# Antibody substitutions at the surface of a UPF0235 protein

An arginine sits on a strand at the very start of the target, UPF0235 protein D7I44_00785 from Actinomycetes. The site around it includes acidic side chains, threonines and leucines. What should an antibody Fv offer such a surface?

Target: MRIEVRVRPGASRTLVGGEHDGALVVRVAERAVDGKATDAALAALAKAFGVRRRDVSLVTGATSRTKLVDIDGATEARLESLKRLP

Starting design: VH: EVQLVQSGAEVKKPGASVKVSCKASGYTFIGFAIHWVRQAPGQGLEWIGGIVPYNGNTKYRRKFQGRVTMTADTSTSTVYMELSSLRSEDTAVYYCTRDIFERGSIYFDYWGQGTLVTVSS VL: DVQVTQSPSSLSASVGDRVTITCRSSQSLNKYSLFNSLSWYLHKPGKAPQLLIYGVSNRASGVPDRFSGSGSGTDFTLTISSLQPEDFATYYCLQIFVYPYTFGQGTKVEIK

Backbone model:
Amino acid sequence: MRIEVRVRPGASRTLVGGEHDGALVVRVAERAVDGKATDAALAALAKAFGVRRRDVSLVTGATSRTKLVDIDGATEARLESLKRLP
Amino acid sequence: EVQLVQSGAEVKKPGASVKVSCKASGYTFIGFAIHWVRQAPGQGLEWIGGIVPYNGNTKYRRKFQGRVTMTADTSTSTVYMELSSLRSEDTAVYYCTRDIFERGSIYFDYWGQGTLVTVSS
Amino acid sequence: DVQVTQSPSSLSASVGDRVTITCRSSQSLNKYSLFNSLSWYLHKPGKAPQLLIYGVSNRASGVPDRFSGSGSGTDFTLTISSLQPEDFATYYCLQIFVYPYTFGQGTKVEIK
């Protein structure tokens, strides 16, 4: 499954949930300038979808807050349930 | 201004390898994937594969799997495509192109000038 | 793999004609949270391909408004409302919805 994600760096903790302009929101504690926010977001997505880290790959948008990600084994139902979180 | 500048034309014999370079400038290199597309004489455009310079991750069209290797050098902002075990059918113009994601869709916005690779006995 | 098929393979037209090119995908391109990843390119011999339309219907910067795109699901159309001399080229659709990315076979637009 290929999905659009919106990464929000500098959060108090890492959390996957909610929706911004159709994209799944991924909050990460890492700041954008630290160079690790993207990898933290991919790891958080793996945990949220219950898949392995290797099943989550960046398609494009490494330096953008809006990223395109492939998640093998993700389901539409799980994506929608995550997007509905507050 | 975004530019993708490719290496010059190559003439190769069957069974050889070719390595084509694509030097990017005018943007943050690791932020965008680079793809390779070819056109053989009298044929349409064919996607070969792509690379994500951020982590070096690659995807290849199945027919090229095992013959193609794509690499990125972030210190020079350059992507390479190496095609091995060349056949006459590999004679083509090879293009590099950059992807971009905008308004829920991905597309190729900038293209290199093309590199003619000729495979002949 | 998603296949995309263009129609016609070639056509002859005069300056001022309305030209319509279709692209049909073997699968819907608007499932699983990603929508409308179909684009159109113009290609002339000796030049790099040029983006015309992205996301089905969005004109790329600098593309004249005589070019328009439409469609959804499996059926997509590029329209040139009034063909100009510089529009004689080969046109390709591209699906970038899922790997492997696939071009249509091309439509050559020739002067009558």

All structures and binding outcomes here are computed, not measured. HC and LC mark the antibody's heavy and light chains, each numbered sequentially. The parent sequence is the best design so far.

## Round 1: LC Y32S

LC Tyr32, in CDR-L1, rests against target Met1. Does binding get worse or better with serine?

Result: Worse, most likely. Serine only grazes target Glu76, and packing shifts elsewhere. It is probably too small to replace the ring, and the parent sequence stands.

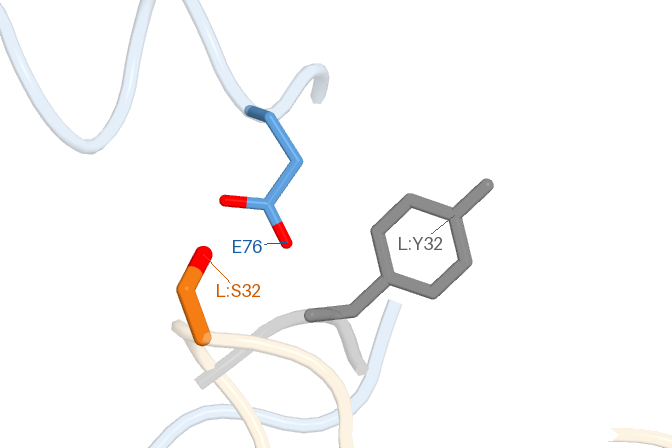
LC Y32S near target Glu76, with the old binder laid onto the new pose (old side chain gray, new orange, target blue). The close-ups each come from a single predicted structure, whose polar contacts are dashed; the text follows the consensus of the predictions, so the two can differ.

## Round 2: LC Y101V

LC Tyr101, in CDR-L3, lies against target Arg2 and hydrogen-bonds to it. Is valine a neutral change?

Result: No, it is predicted to be highly detrimental, and tyrosine stays. No reliable pose emerges, but valine has neither the ring nor the hydroxyl that presumably holds the arginine.

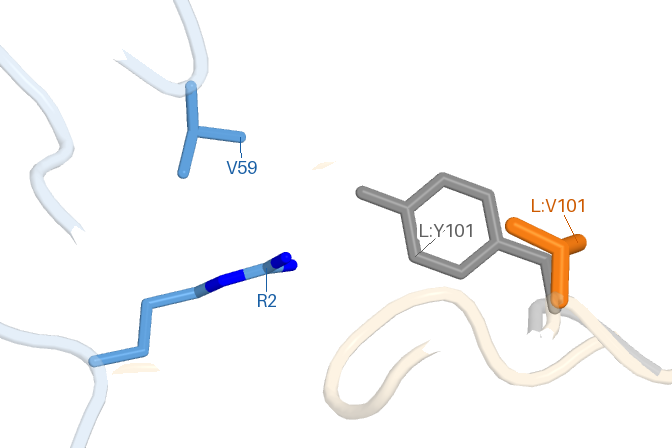
LC Y101V, laid onto the earlier pose, with target Arg2 and Val59.

## Round 3: HC Y54T and LC I96Y

HC Tyr54, in CDR-H2, contacts target Thr38, Asp39 and Ala62, hydrogen-bonding to the aspartate. LC Ile96, in CDR-L3, brushes target Arg2. What do these substitutions mean for engagement?

Result: Probably much weaker engagement, so both are dropped. The complex cannot be modelled confidently, and either the lost ring or the added bulk could be responsible.

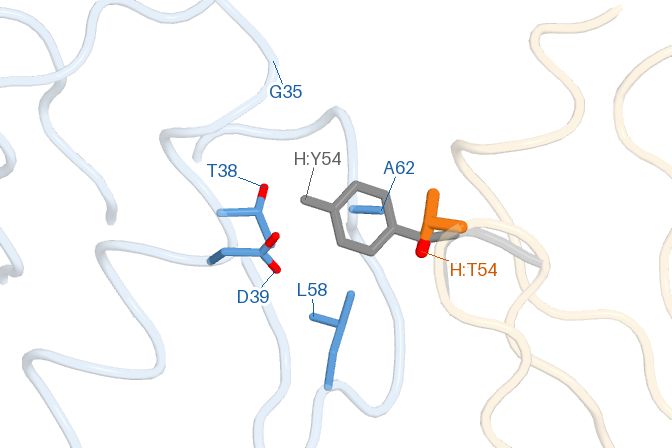
HC Y54T, laid onto the earlier pose, with target Thr38, Asp39 and Ala62.

## Round 4: HC G104K

HC Gly104, in CDR-H3, scarcely reaches target Glu4. Might the lysine variant bind more poorly?

Result: No; it is expected to bind better and becomes the parent sequence. Lysine forms salt bridges with target Glu4 and Asp21 and hydrogen-bonds to the latter's backbone. A long, positive side chain plausibly suits this acidic patch. LC Phe35 also gains packing, while LC Tyr32 leaves target Met1.

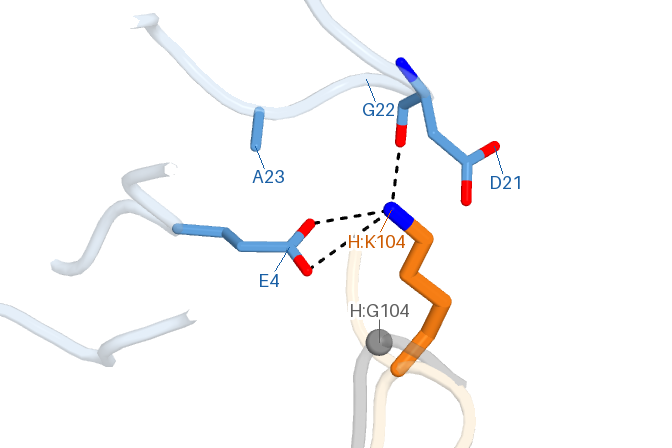
HC G104K with target Glu4, Asp21, Gly22 and Ala23.

## Round 5: HC F101Y and LC Y101A

HC Phe101, in CDR-H3, covers target Glu4, Thr66 and Leu68, while LC Tyr101 holds target Arg2. Does this pair help or hurt?

Result: It is predicted to hurt and is set aside. HC Tyr101 gains a hydrogen bond to target Glu4 but loses Thr66, and LC Ala101 makes no lasting contact. Round 2 suggests the missing LC tyrosine matters, though neither substitution is isolated.

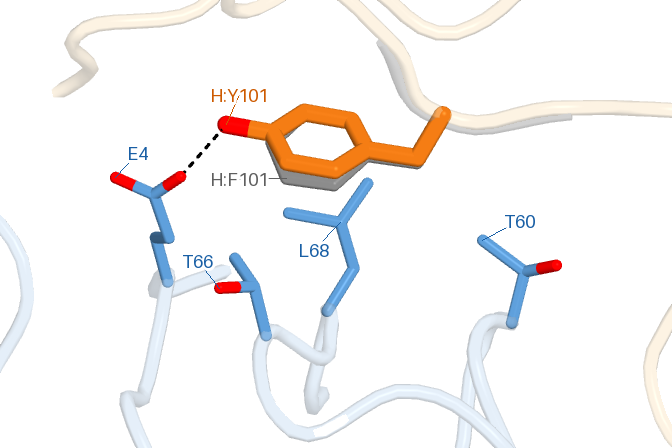
HC F101Y with target Glu4, Thr60, Thr66 and Leu68.

## Round 6: LC I96L and LC F97L

In CDR-L3, the backbone of LC Ile96 now hydrogen-bonds to target Arg2, which LC Phe97 only skims. Are two leucines neutral for binding?

Result: No, they are predicted to be beneficial, and both carry forward. Both backbones now bond to the arginine, so the loop may fit around it better. LC Tyr32 also regains target Met1, and LC Leu34 replaces LC Phe35 against target Leu68.

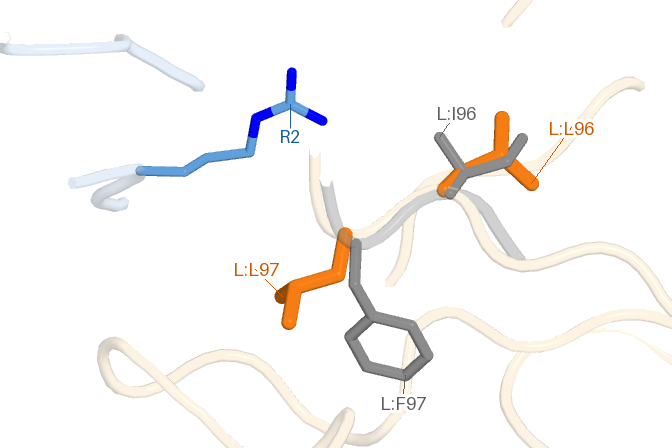
LC I96L and F97L with target Arg2.

## Round 7: LC L34Q and LC Y99N

LC Leu34, in CDR-L1, sits against target Arg2 and Leu68. LC Tyr99, in CDR-L3, lightly touches target Arg2, Val59 and Asp70. What happens to engagement with amides at both positions?

Result: Probably much weaker engagement, and neither is kept. Without a trustworthy pose, contacts cannot explain the drop.

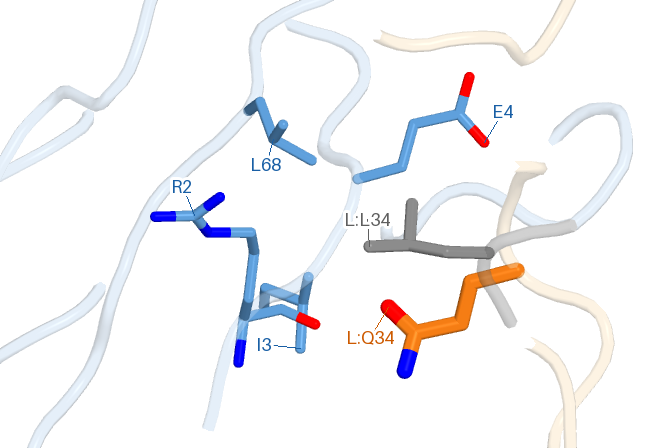
LC L34Q, laid onto the earlier pose, with target Arg2, Ile3, Glu4 and Leu68.

## Round 8: LC L34N and LC V98T

LC Leu34 still contacts target Arg2 and Leu68, and LC Val98, in CDR-L3, grazes that arginine. Do asparagine and threonine help or hurt?

Result: They are predicted to help, and both join the parent sequence. LC Asn34 merely brushes target Glu4 and Gly22, and LC Thr98 stays marginal. Neighbouring LC Phe35, however, settles against target Arg2 and Leu68, which may explain the pair's benefit.

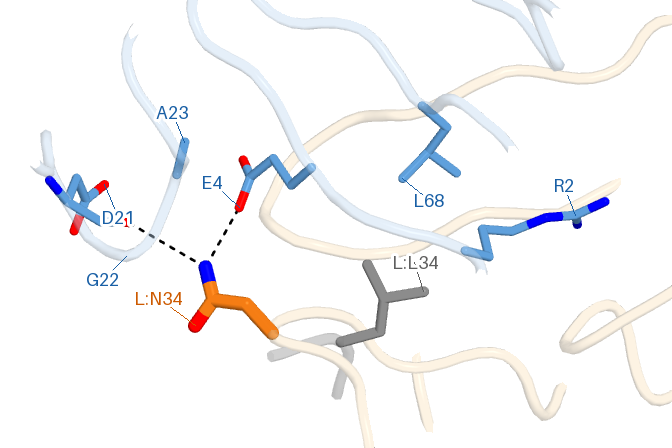
LC L34N with target Arg2, Glu4, Gly22 and Leu68.

## Round 9: LC Y101L

LC Tyr101 retains its packing and hydrogen bond with target Arg2. Might leucine be expected to bind more poorly?

Result: Yes, far poorer binding is expected, so tyrosine stays. Leucine hardly reaches the arginine, and HC Asp99 loses target Thr60. New contacts, including a salt bridge from HC Lys59 to target Asp70, do not compensate. As with valine, hydrophobicity alone seems insufficient.

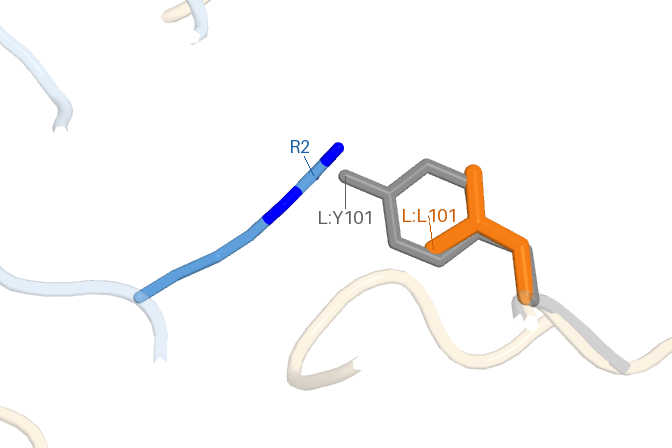
LC Y101L with target Arg2, the old binder laid onto the new pose.

## Round 10: HC I30L

HC Ile30, in CDR-H1, leans on target Thr63. Does leucine help or hurt?

Result: Neither, by prediction, and isoleucine stays. Leucine only skims target Ala62 and Thr63, while LC Asn34 gains a hydrogen bond to the backbone of target Gly22. Close packing here appears dispensable.

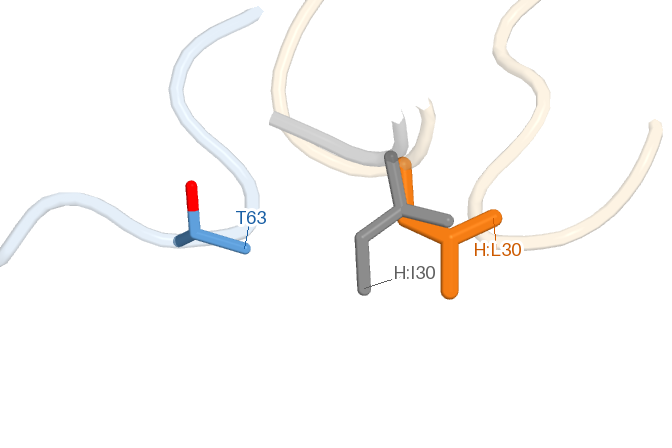
HC I30L with target Thr63.

## Round 11: HC F32H

HC Phe32, in CDR-H1, makes glancing contact with target Thr60. Does binding get worse or better with histidine?

Result: Better, most likely, and histidine carries forward. It touches the threonine just as lightly, so the contacts do not explain the gain.

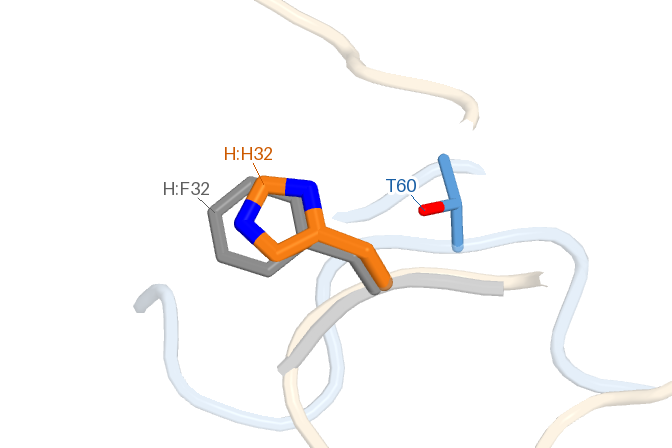
HC F32H with target Thr60.

## Round 12: LC N34G

In the current parent sequence, LC Asn34 hydrogen-bonds to the backbone of target Gly22. Is glycine a neutral change?

Result: Yes, it is predicted to be about neutral, and asparagine stays. Glycine loses the bond and just grazes target Glu4. That bond probably adds little, perhaps because water can take its place.

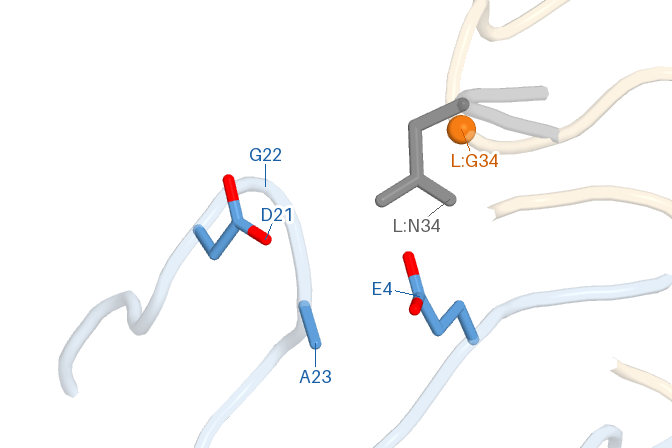
LC N34G with target Glu4, Asp21, Gly22 and Ala23.

## Round 13: HC I106V

HC Ile106, in CDR-H3, presses against target Leu68. What does valine mean for engagement?

Result: Probably weaker engagement, so isoleucine remains. Valine still meets the leucine, but HC Phe101 loses target Thr66, even as LC Phe35 gains packing. Isoleucine's extra carbon may help support this hydrophobic cluster.

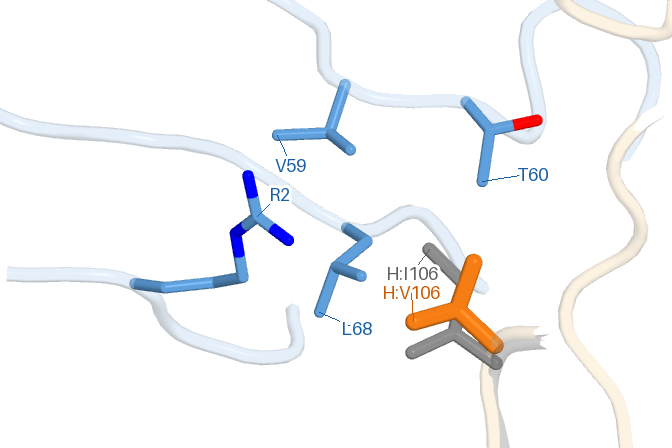
HC I106V with target Arg2, Val59, Thr60 and Leu68.

## Round 14: HC V52Y and LC L97Q

HC Val52, in CDR-H2, brushes target Leu58 and Val59, and LC Leu97 now only skims target Arg2. Might this variant bind more poorly?

Result: Yes, much poorer binding is expected, and both are dropped. Tyrosine lies across target Leu58, Val59, Thr60 and Ala62 and hydrogen-bonds to the target backbone at Gly61 and Ala62, while glutamine stays marginal. Yet HC Tyr54 and Asp99 lose packing with target Asp39 and Thr60, respectively. The new ring may displace more useful contacts, although glutamine could also contribute.

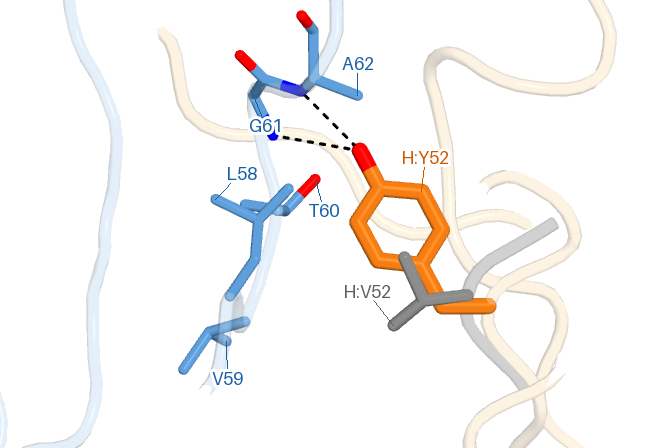
HC V52Y with target Leu58 through Ala62.

## Round 15: HC F101A

HC Phe101 spans target Glu4, Thr66 and Leu68. Does alanine help or hurt?

Result: It is predicted to hurt, so phenylalanine stays. Alanine keeps only the leucine contact, and HC Lys104 loses its packing on target Glu4 and its salt bridge to target Asp21. The ring likely both covers the surface and helps position the lysine.

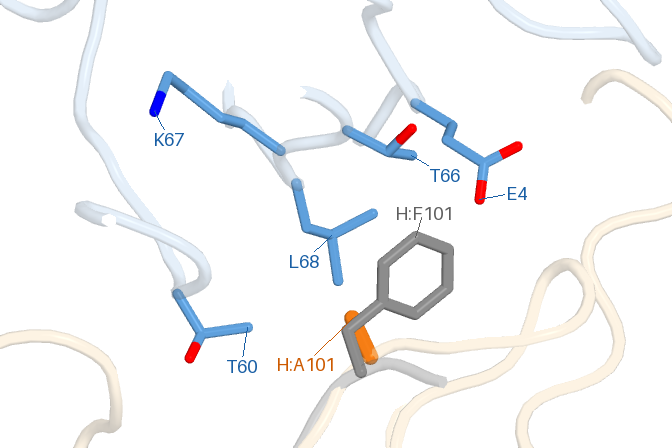
HC F101A with target Glu4, Thr66 and Leu68.

## The best design

The best design carries HC F32H and G104K with LC L34N, I96L, F97L and V98T. It is predicted to bind far better than the start, and its interface is modelled with confidence.

Final design: VH: EVQLVQSGAEVKKPGASVKVSCKASGYTFIGHAIHWVRQAPGQGLEWIGGIVPYNGNTKYRRKFQGRVTMTADTSTSTVYMELSSLRSEDTAVYYCTRDIFERKSIYFDYWGQGTLVTVSS VL: DVQVTQSPSSLSASVGDRVTITCRSSQSLNKYSNFNSLSWYLHKPGKAPQLLIYGVSNRASGVPDRFSGSGSGTDFTLTISSLQPEDFATYYCLQLLTYPYTFGQGTKVEIK

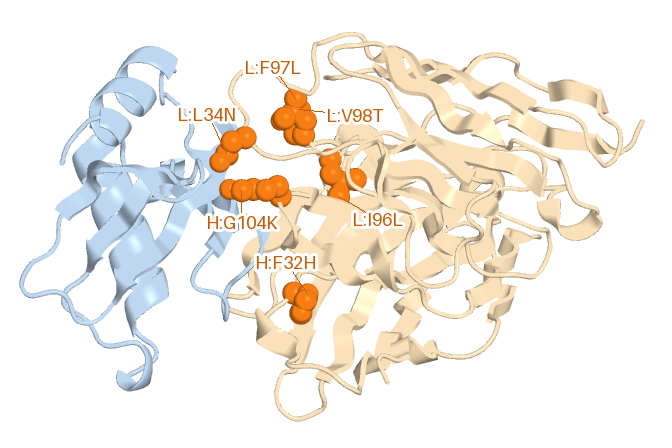
The whole complex, with the target pale blue, the binder pale orange and side chains that differ from the start as orange spheres.

## What does this target want?

At target Arg2, the predictions favor tyrosine at LC 101, which offers both a ring and a hydrogen bond, supported by LC Phe35 and the backbone of LC Leu96. At target Glu4 and Asp21, they favor a long, positive side chain, as in HC Lys104. Over target Leu68, they favor the hydrophobic bulk of HC Phe101 and Ile106. HC Tyr54 and Asp99 supply modelled hydrogen bonds to target Asp39 and Thr60, though neither is tested alone.

Histidine is preferred to phenylalanine at HC 32 for unclear reasons, while HC 30 tolerates leucine and LC 34 tolerates glycine. The predictions argue against aliphatic residues at LC 101 and against shrinking HC 101 or 106. They also disfavor three pairs: HC Y54T with LC I96Y, LC L34Q with LC Y99N, and, despite its added contacts, HC V52Y with LC L97Q.